# Side-chain substitutions in an antibody Fv against ThiS

The target was the sulfur carrier protein ThiS from Shewanella.

Target sequence (residues named without a prefix): MIQITINQQLENINTNVVLTELLDNKGISHNSVALVVNQRIIPRSQWHEYVCQPNDNIEFFSAVAGG

Starting Fv (heavy chain H: and light chain L:, each numbered sequentially): VH: QVQLVQSGAEVKKPGSSVKVSCKASGGSLSRNSVGWVRQAPGQGLEWVGSVIVTIDIPNYARKFQGRVTITADKSSNIAYMELTSLRFEDTAVYYCARGQLFSIPPDGDELYFFMDVWGQGTTVTVSS VL: QSALTQPPSASGSPGQSVTISCTGTYNDIGNYIPVSWYQQHAGKVPKLMIFEVSKRPSGVPDRFSGSKSGNTASLTVSGLQAEDEADYYCSSEGSINTPYVFGGGTKLTVL

Backbone model:
């Protein structure tokens, strides 16, 4: 288990989880979001290679539901 | 509710500089952008530039390139716009606005925003 | 100044519908770039009315609706009321590499 922050909320995840697996575990379509890790946009082509690290700050952004 | 409070009115001479501040309260700007929009007397809205605070990347309108600097300080929750080499035609009300970030399918490599919360405006008057 | 063309004025009677157009090029609106609409009453700050072409923020009445077809976005105000009299601006949303662009504005008069 490692601790990361996702959209400003602390979460514990297994070790060796890549960004594609993280999105799958949260039920988020890969085509629907942009990912920012530690203040850098990570291109979608790199998501299957990026292994989450302890204390990573991960933010995802998608289309906003209208109110 | 997030509110944006801007610094007070400025009277400046041609050739000088102005730096306008925009402080957020009731929430953080760390997941947002800040846009700067001006409005000359009797005229429409004109985008000056923005900073995507989340990734610290500014974007400036071409007509202001080289004269404008837009920054944000996450720790103090304050954004700034500095405009140099002021001219009479820079007389306007300058608004800051919080942008809500989103991406557009299927491209996940870009962040766009719409400006949902606006500051009260800062009147900048350039006169001799 | 603006690559987005709006009519300078529009008018309607109370209870009617008015549509304000916003026309750009393929790279402004016809591309996948989203469109927003802002309302500004005289002497007041702008207010977001529509974002992402057709979505309304909380607190905006559903008589305000937005759409896009080809290179033209439209704002429709139905059930027109006196307080709808204002200036309306469309915008083409910006990103890291895409400028944020406003239309020239439309003064809506309620007759």
């Amino acid at each position: 288990m490692i601790q990361i922050t996702i959209n400003q909320q602390l979460e514990n995840i297994n070790t060796n989880v890549v960004l594609t697996e993280l999105l799958d575990n949260k039920g988020i379509s890969h085509n629907s979001v942009a990912l920012v890790v530690n203040q850098r946009i990570i291109p979608r082509s790199q998501w299957h290679e990026y292994v989450c690290q302890p204390n990573d700050n991960i933010e995802f952004f998608s289309a906003v539901a209208g109110g | 509710q997030v509110q944006l409070v801007q610094s007070g009115a400025e009277v400046k001479k041609p050739g000088s500089s102005v730096k306008v501040s925009c402080k957020a309260s009731g929430g953080s700007l760390s997941r947002n952008s800040v846009g700067w929009v001006r409005q000359a007397p009797g005229q429409g809205l004109e985008w000056v530039g923005s900073v995507i605070v989340t990734i610290d990347i500014p974007n400036y309108a071409r007509k202001f390139q080289g004269r404008v600097t837009i920054t944000a300080d996450k720790s103090s929750n304050i954004a700034y716009m500095e405009l140099t080499s002021l001219r009479f035609e820079d007389t306007a009300v300058y608004y800051c606005a919080r942008g809500q970030l989103f991406s557009i399918p299927p491209d996940g490599d870009e962040l766009y925003f719409f400006m949902d919360v606006w500051g009260q405006g800062t009147t900048v008057t350039v006169s001799s | 100044q603006s690559a987005l063309t709006q009519p300078p004025s529009a008018s309607g009677s109370p209870g009617q519908s008015v549509t304000i157009s916003c026309t750009g090029t393929y790279n402004d609106i016809g591309n996948y770039i989203p469109v927003s609409w802002y309302q500004q009453h005289a002497g007041k700050v702008p207010k977001l009315m529509i974002f992402e072409v057709s979505k309304r923020p909380s607190g905006v009445p559903d008589r305000f609706s937005g759409s896009k077809s080809g290179n033209t976005a439209s704002l429709t105000v139905s059930g027109l009321q006196a307080e709808d009299e204002a200036d309306y601006y469309c915008s083409s949303e910006g990103s890291i590499n895409t400028p944020y662009v406003f239309g020239g504005g439309t003064k809506l008069t309620v007759l």

All structures and binding effects described here were computed rather than measured.

## Trial 1: H:T54→P

The predicted outcome of H:T54→P for engagement of the target was an improvement. The starting Fv could not be placed reliably on ThiS, whereas the variant set its CDR-H2 proline against F61, in a target strand. Proline restricts the backbone and offers a nonpolar ring, so it may have steadied the loop against this aromatic side chain. The variant became the current lead.

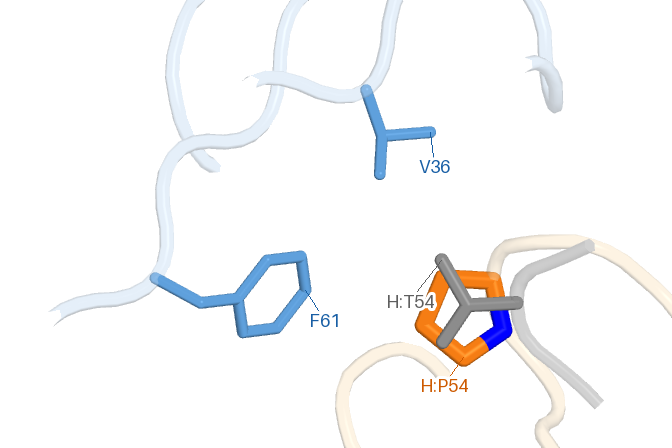
H:T54→P with target V36 and F61, showing the old side chain in gray, the new one in orange and target residues in blue. These views use one predicted model apiece and draw its polar contacts as dashes; only those that persist from model to model count as bonds in the text.

## Trial 2: H:L101→M + L:R56→D

This pair was predicted to be affinity-reducing. In the current lead, H:L101 of CDR-H3 lay against F61, while L:R56 of CDR-L2 had no consistent target contact. The variant's binding geometry was uncertain. A more flexible methionine may have suited F61 less well, but the substitutions were not separated, and neither was kept.

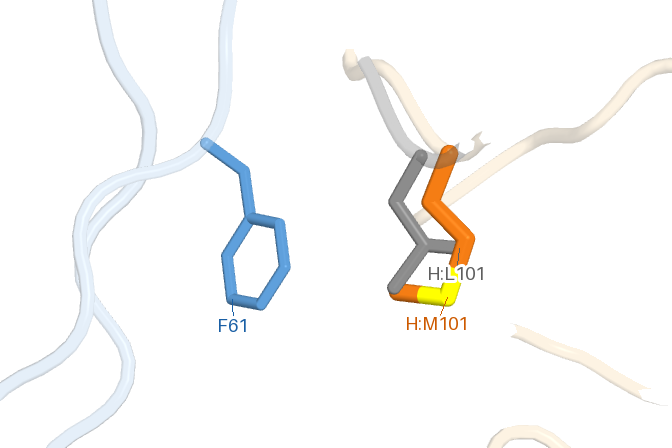
H:L101→M with target F61.

## Trial 3: H:I55→F

According to the prediction, the H:I55→F variant bound far worse than the current lead. The CDR-H2 isoleucine had nestled against V36, Q39 and I41, and with phenylalanine no dependable placement emerged. The rigid ring was probably too bulky for this patch, and isoleucine stayed.

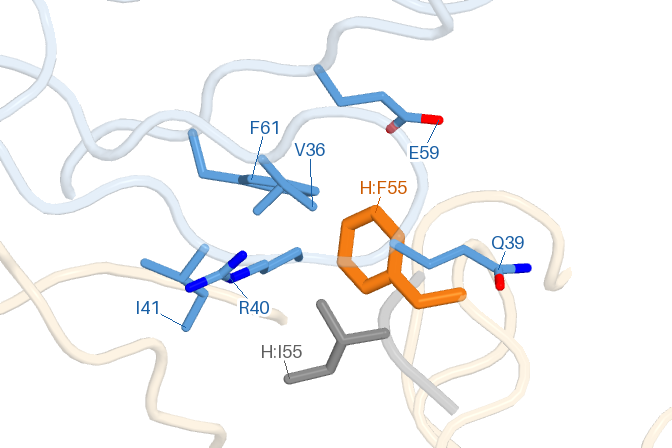
H:I55→F with target V36, Q39, R40, I41, E59 and F61.

## Trial 4: H:G108→L

The computed outcome of H:G108→L was an improvement in binding. This CDR-H3 glycine had only grazed V33, A34, I41 and R44. Leucine rested against N31 and the helical residue R44, plausibly covering surface that glycine could not, since even arginine has a nonpolar stretch. The substitution joined H:T54→P in the current lead.

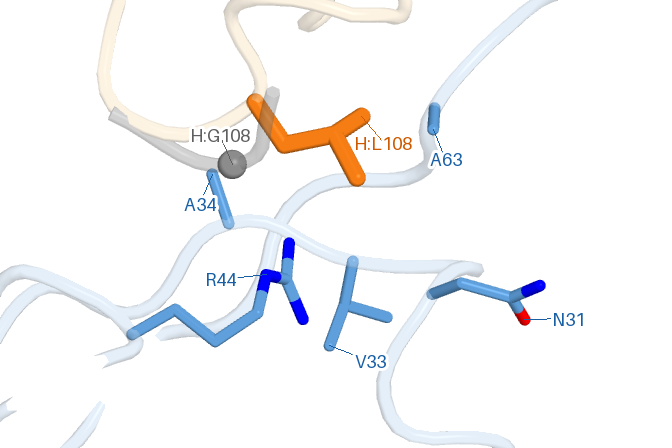
H:G108→L with target N31, V33, A34, R44 and A63.

## Trial 5: H:S30→G

H:S30→G was modelled as roughly affinity-neutral. It removed a hydrogen bond from CDR-H1 to Q8, while R44 gained a hydrogen bond from the H:L108 backbone and a salt bridge with H:D109. Either the serine's bond was worth little or those gains offset it. The current lead was unchanged.

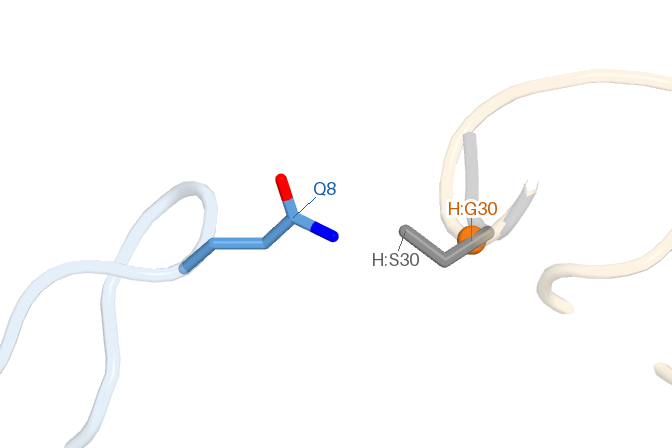
H:S30→G with target Q8.

## Trial 6: H:S103→Q + H:I104→L

This variant was predicted to bind far worse than the current lead. In CDR-H3, H:S103 had formed main-chain hydrogen bonds with the backbone of S62 and V64, and H:I104 had brushed V64 and G66. The variant had no well-defined position on the target. Backbone pairing requires a close approach, which either new side chain could have disturbed. Both were discarded.

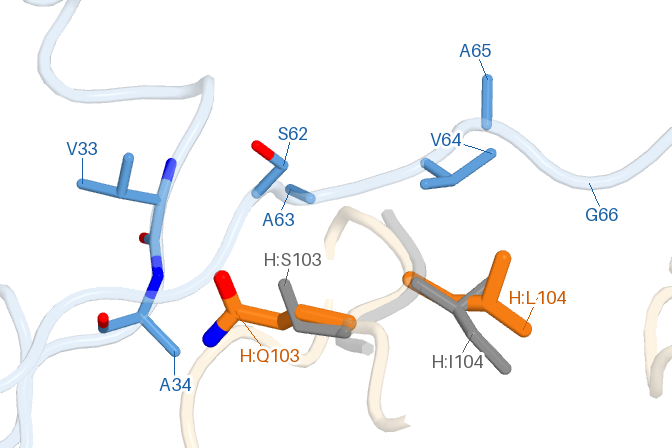
H:S103→Q + H:I104→L with target V33, A34 and S62 through G66.

## Trial 7: H:R31→N

The predicted outcome of H:R31→N was a large loss of binding. This CDR-H1 arginine had formed a salt bridge with E59, hydrogen-bonded to N7 and the F60 backbone, and lain against Q8 and F61. With asparagine, the complex could not be modelled reliably. A short, neutral amide presumably lacked the reach and charge to serve these partners, and arginine was retained.

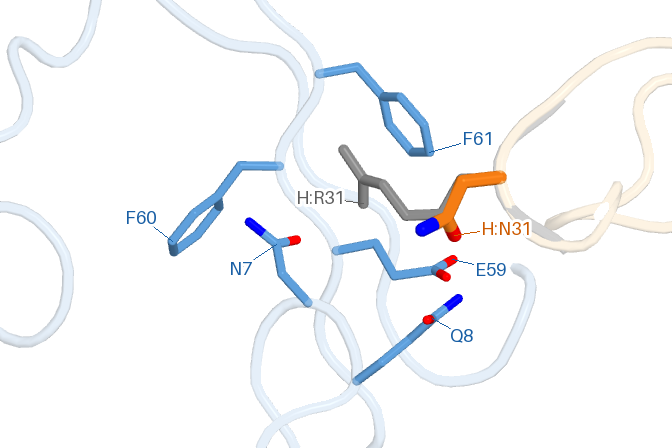
H:R31→N with target N7, Q8, E59, F60 and F61.

## Trial 8: H:I55→Y + H:F102→Q

The prediction marked this pair as strongly affinity-reducing, and it was dropped. H:I55 had contacted V36, Q39, R40 and I41, while H:F102 of CDR-H3 had leaned on V64. The variant's placement was unresolved. The result was consistent with a poor fit for aromatic rings at H:55, although a polar glutamine beside V64 could also have contributed.

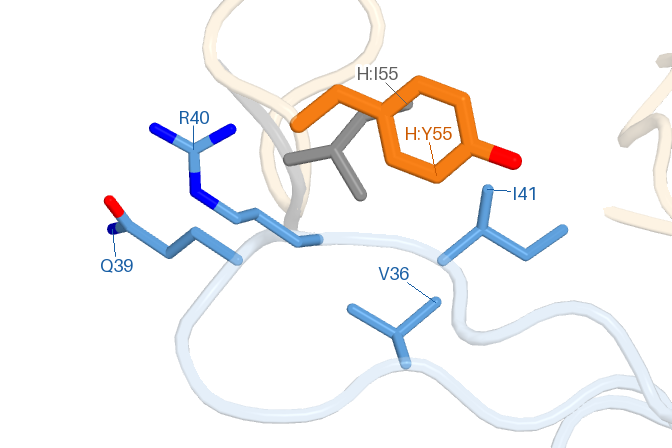
H:I55→Y with target V36, Q39, R40 and I41.

## Trial 9: H:R31→N + H:L101→P

By prediction, this variant bound far worse than the current lead. It replaced both the arginine that paired with E59 and a leucine beside F61, and no trustworthy binding mode remained. Proline might have distorted CDR-H3, but H:R31→N alone had already caused a large predicted loss, so the proline's effect could not be judged. Neither was kept.

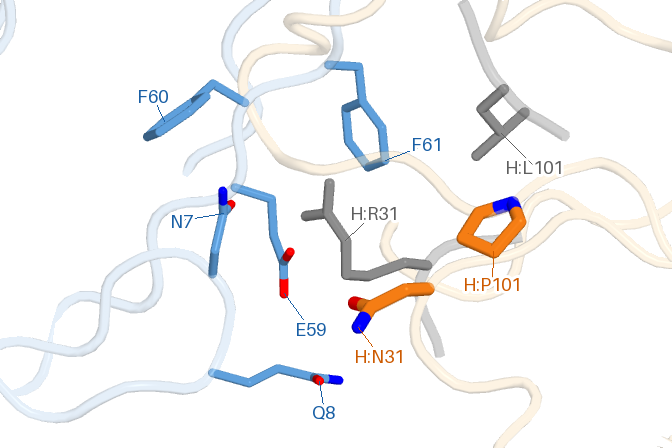
H:R31→N + H:L101→P, overlaid on the earlier design's pose, with target N7, Q8, E59, F60 and F61.

## Trial 10: L:V53→T

The computed outcome of L:V53→T was essentially no change in binding. The CDR-L2 valine had touched G67 at the target's C terminus, whereas the similarly sized but more polar threonine made no persistent contact. That interaction therefore appeared to matter little. Valine remained in the current lead.

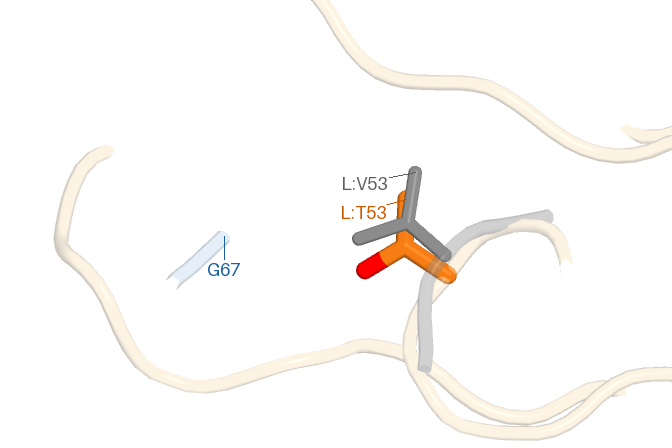
L:V53→T with target G67.

## Trial 11: H:P54→T

The reversion H:P54→T was predicted to be affinity-reducing. Threonine still met F61 and also reached V36, so the contacts alone did not explain the loss. Together with the first trial, this suggested that proline's value lay in shaping the loop or in the quality of its fit against F61. Proline was retained.

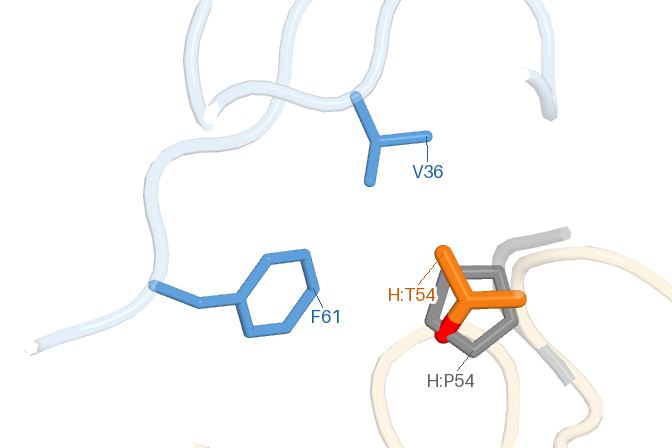
H:P54→T with target V36 and F61.

## Trial 12: H:R31→T + L:Y32→A

This variant was computed to bind far worse than the current lead and was set aside. H:R31 had engaged N7, Q8 and E59 through F61, whereas L:Y32 of CDR-L1 had only skimmed G66 and G67. The variant could not be positioned with confidence. Losing arginine was the more obvious cost, but this trial alone could not divide the effect.

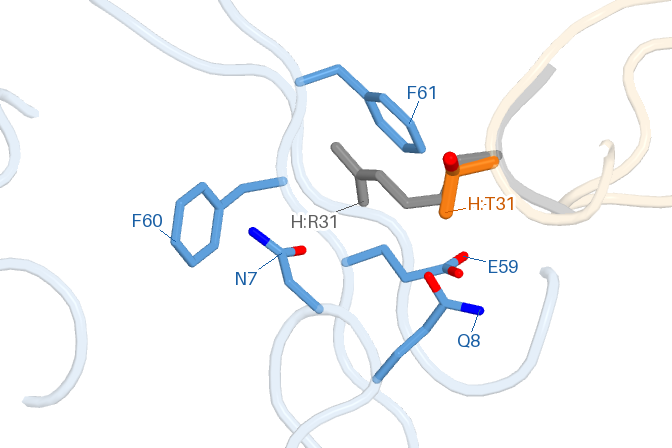
H:R31→T with target N7, Q8, E59, F60 and F61.

## Trial 13: H:F102→L

The predicted outcome of H:F102→L for engagement of the target was a loss. Leucine kept the V64 contact and added S62, H:S103 gained contact with A63, and R44 acquired a hydrogen bond from the H:L108 backbone and a salt bridge with H:D109. These gains did not account for the result. Phenylalanine, whose broad ring may have covered V64 better, stayed in place.

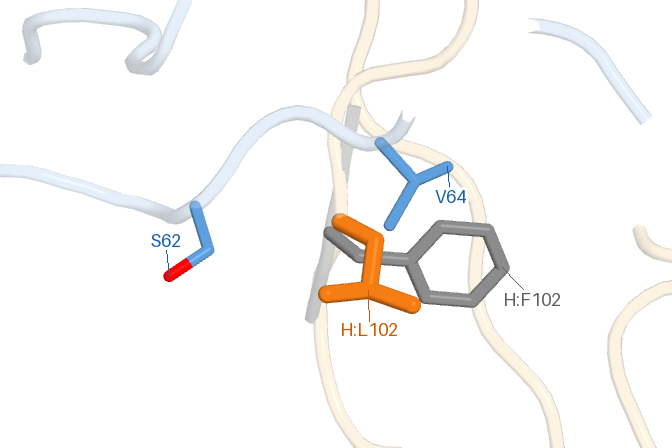
H:F102→L with target S62 and V64.

## Trial 14: H:R31→T

On its own, H:R31→T was modelled as affinity-reducing and was not adopted. The binding geometry again became uncertain, probably because threonine, like asparagine, could not reproduce arginine's bonds to N7, E59 and F60. The loss was smaller than in trial 12, suggesting that L:Y32→A had added a cost there despite the tyrosine's faint contacts.

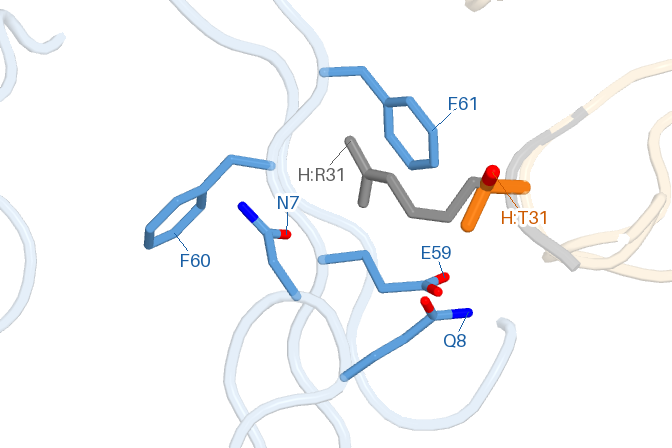
H:R31→T with target N7, Q8, E59, F60 and F61.

## Trial 15: H:S103→D

According to the prediction, the H:S103→D variant bound far worse than the current lead. Serine's backbone pairing with S62 and V64 gave way to an ill-defined complex. Although those bonds did not involve the side chain, they may have held it where a larger, charged group was poorly tolerated. Serine was kept.

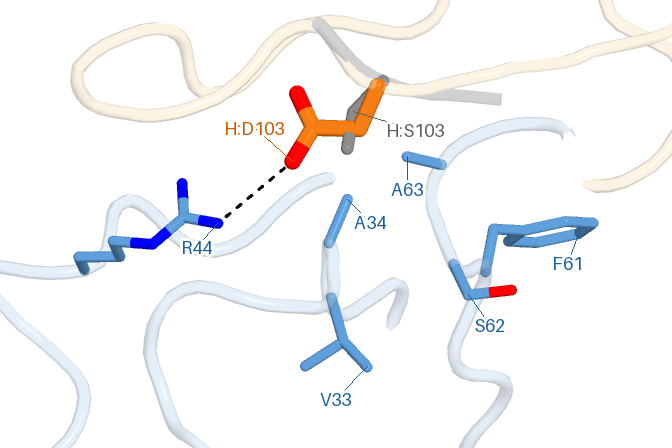
H:S103→D with target V33, A34, R44, F61, S62 and A63.

## Trial 16: H:I55→L + L:G30→E

The predicted outcome of this pair was a large improvement in binding. H:L55 kept contact with V36, R40 and I41 but not Q39, while L:30 in CDR-L1 had no stable target contact before or after. Elsewhere, H:L108 gained contacts with V33 and A34, and H:D109 lost a hydrogen bond to the R44 backbone.

Leucine's different branching may have let the heavy chain settle more closely onto the target's nonpolar strand residues. An indirect effect of glutamate was also possible, since neither substitution was tested alone. Both entered the current lead.

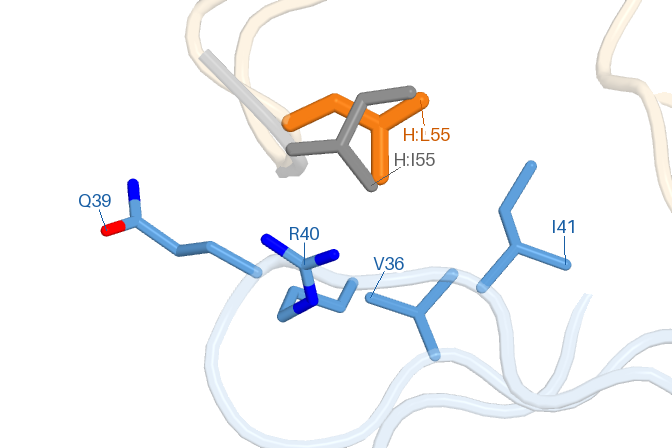
H:I55→L with target V36, Q39, R40 and I41.

## Trial 17: H:E110→D + L:K55→V

This pair was predicted to be strongly affinity-reducing. At H:110 in CDR-H3, both glutamate and aspartate made only glancing contact with I41, and neither residue at L:55 in CDR-L2 engaged the target consistently. However, H:L108 lost its contacts with V33 and A34. This suggested an indirect shift of CDR-H3, which either substitution might have caused. Neither was carried forward.

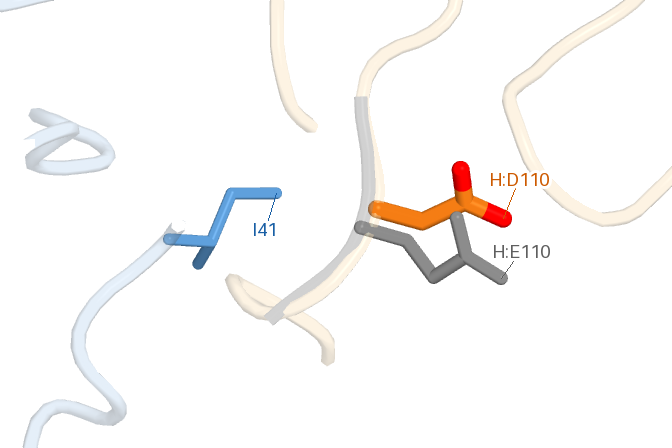
H:E110→D with target I41.

## The final design

The best design carried H:T54→P + H:I55→L + H:G108→L + L:G30→E. It was predicted to bind far better than the starting Fv, and its interface was modelled with moderate confidence.

Final sequence: VH: QVQLVQSGAEVKKPGSSVKVSCKASGGSLSRNSVGWVRQAPGQGLEWVGSVIVPLDIPNYARKFQGRVTITADKSSNIAYMELTSLRFEDTAVYYCARGQLFSIPPDLDELYFFMDVWGQGTTVTVSS VL: QSALTQPPSASGSPGQSVTISCTGTYNDIENYIPVSWYQQHAGKVPKLMIFEVSKRPSGVPDRFSGSKSGNTASLTVSGLQAEDEADYYCSSEGSINTPYVFGGGTKLTVL

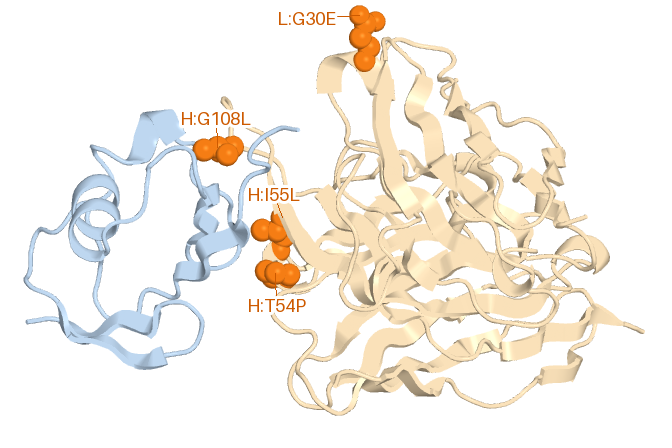
The final complex, with ThiS in pale blue, the Fv in pale orange and side chains that differ from the start as orange spheres.

## What the predictions favored against ThiS

The predictions favored a largely nonpolar heavy-chain surface with a few well-placed polar anchors. Around target F61 sat the rigid H:P54 and the aliphatic H:L101 and H:L111. The patch at V36, R40 and I41 suited a branched aliphatic residue at H:55, best as leucine accompanied by L:E30. At H:108, leucine was preferred to glycine and ultimately contacted V33, A34, R44 and W47. Target V64 was surrounded by H:F102, where the aromatic ring outperformed leucine, and by H:I104, H:P105 and L:E52.

The polar anchors were a long, positively charged arginine at H:31, reaching E59, N7 and the F60 backbone, and a small, neutral serine at H:103, whose backbone paired with S62 and V64. The contacts of H:S30 with Q8 and of L:V53 with G67 appeared dispensable.

The predictions disfavored short, neutral residues at H:31, threonine at H:54, aromatic rings at H:55 and aspartate at H:103. Replacements of H:L101, H:I104 and H:E110 fared poorly too, but only in pairs, so their individual costs remained uncertain. Added contacts did not always improve predicted binding, and substitutions with little direct contact were not always harmless.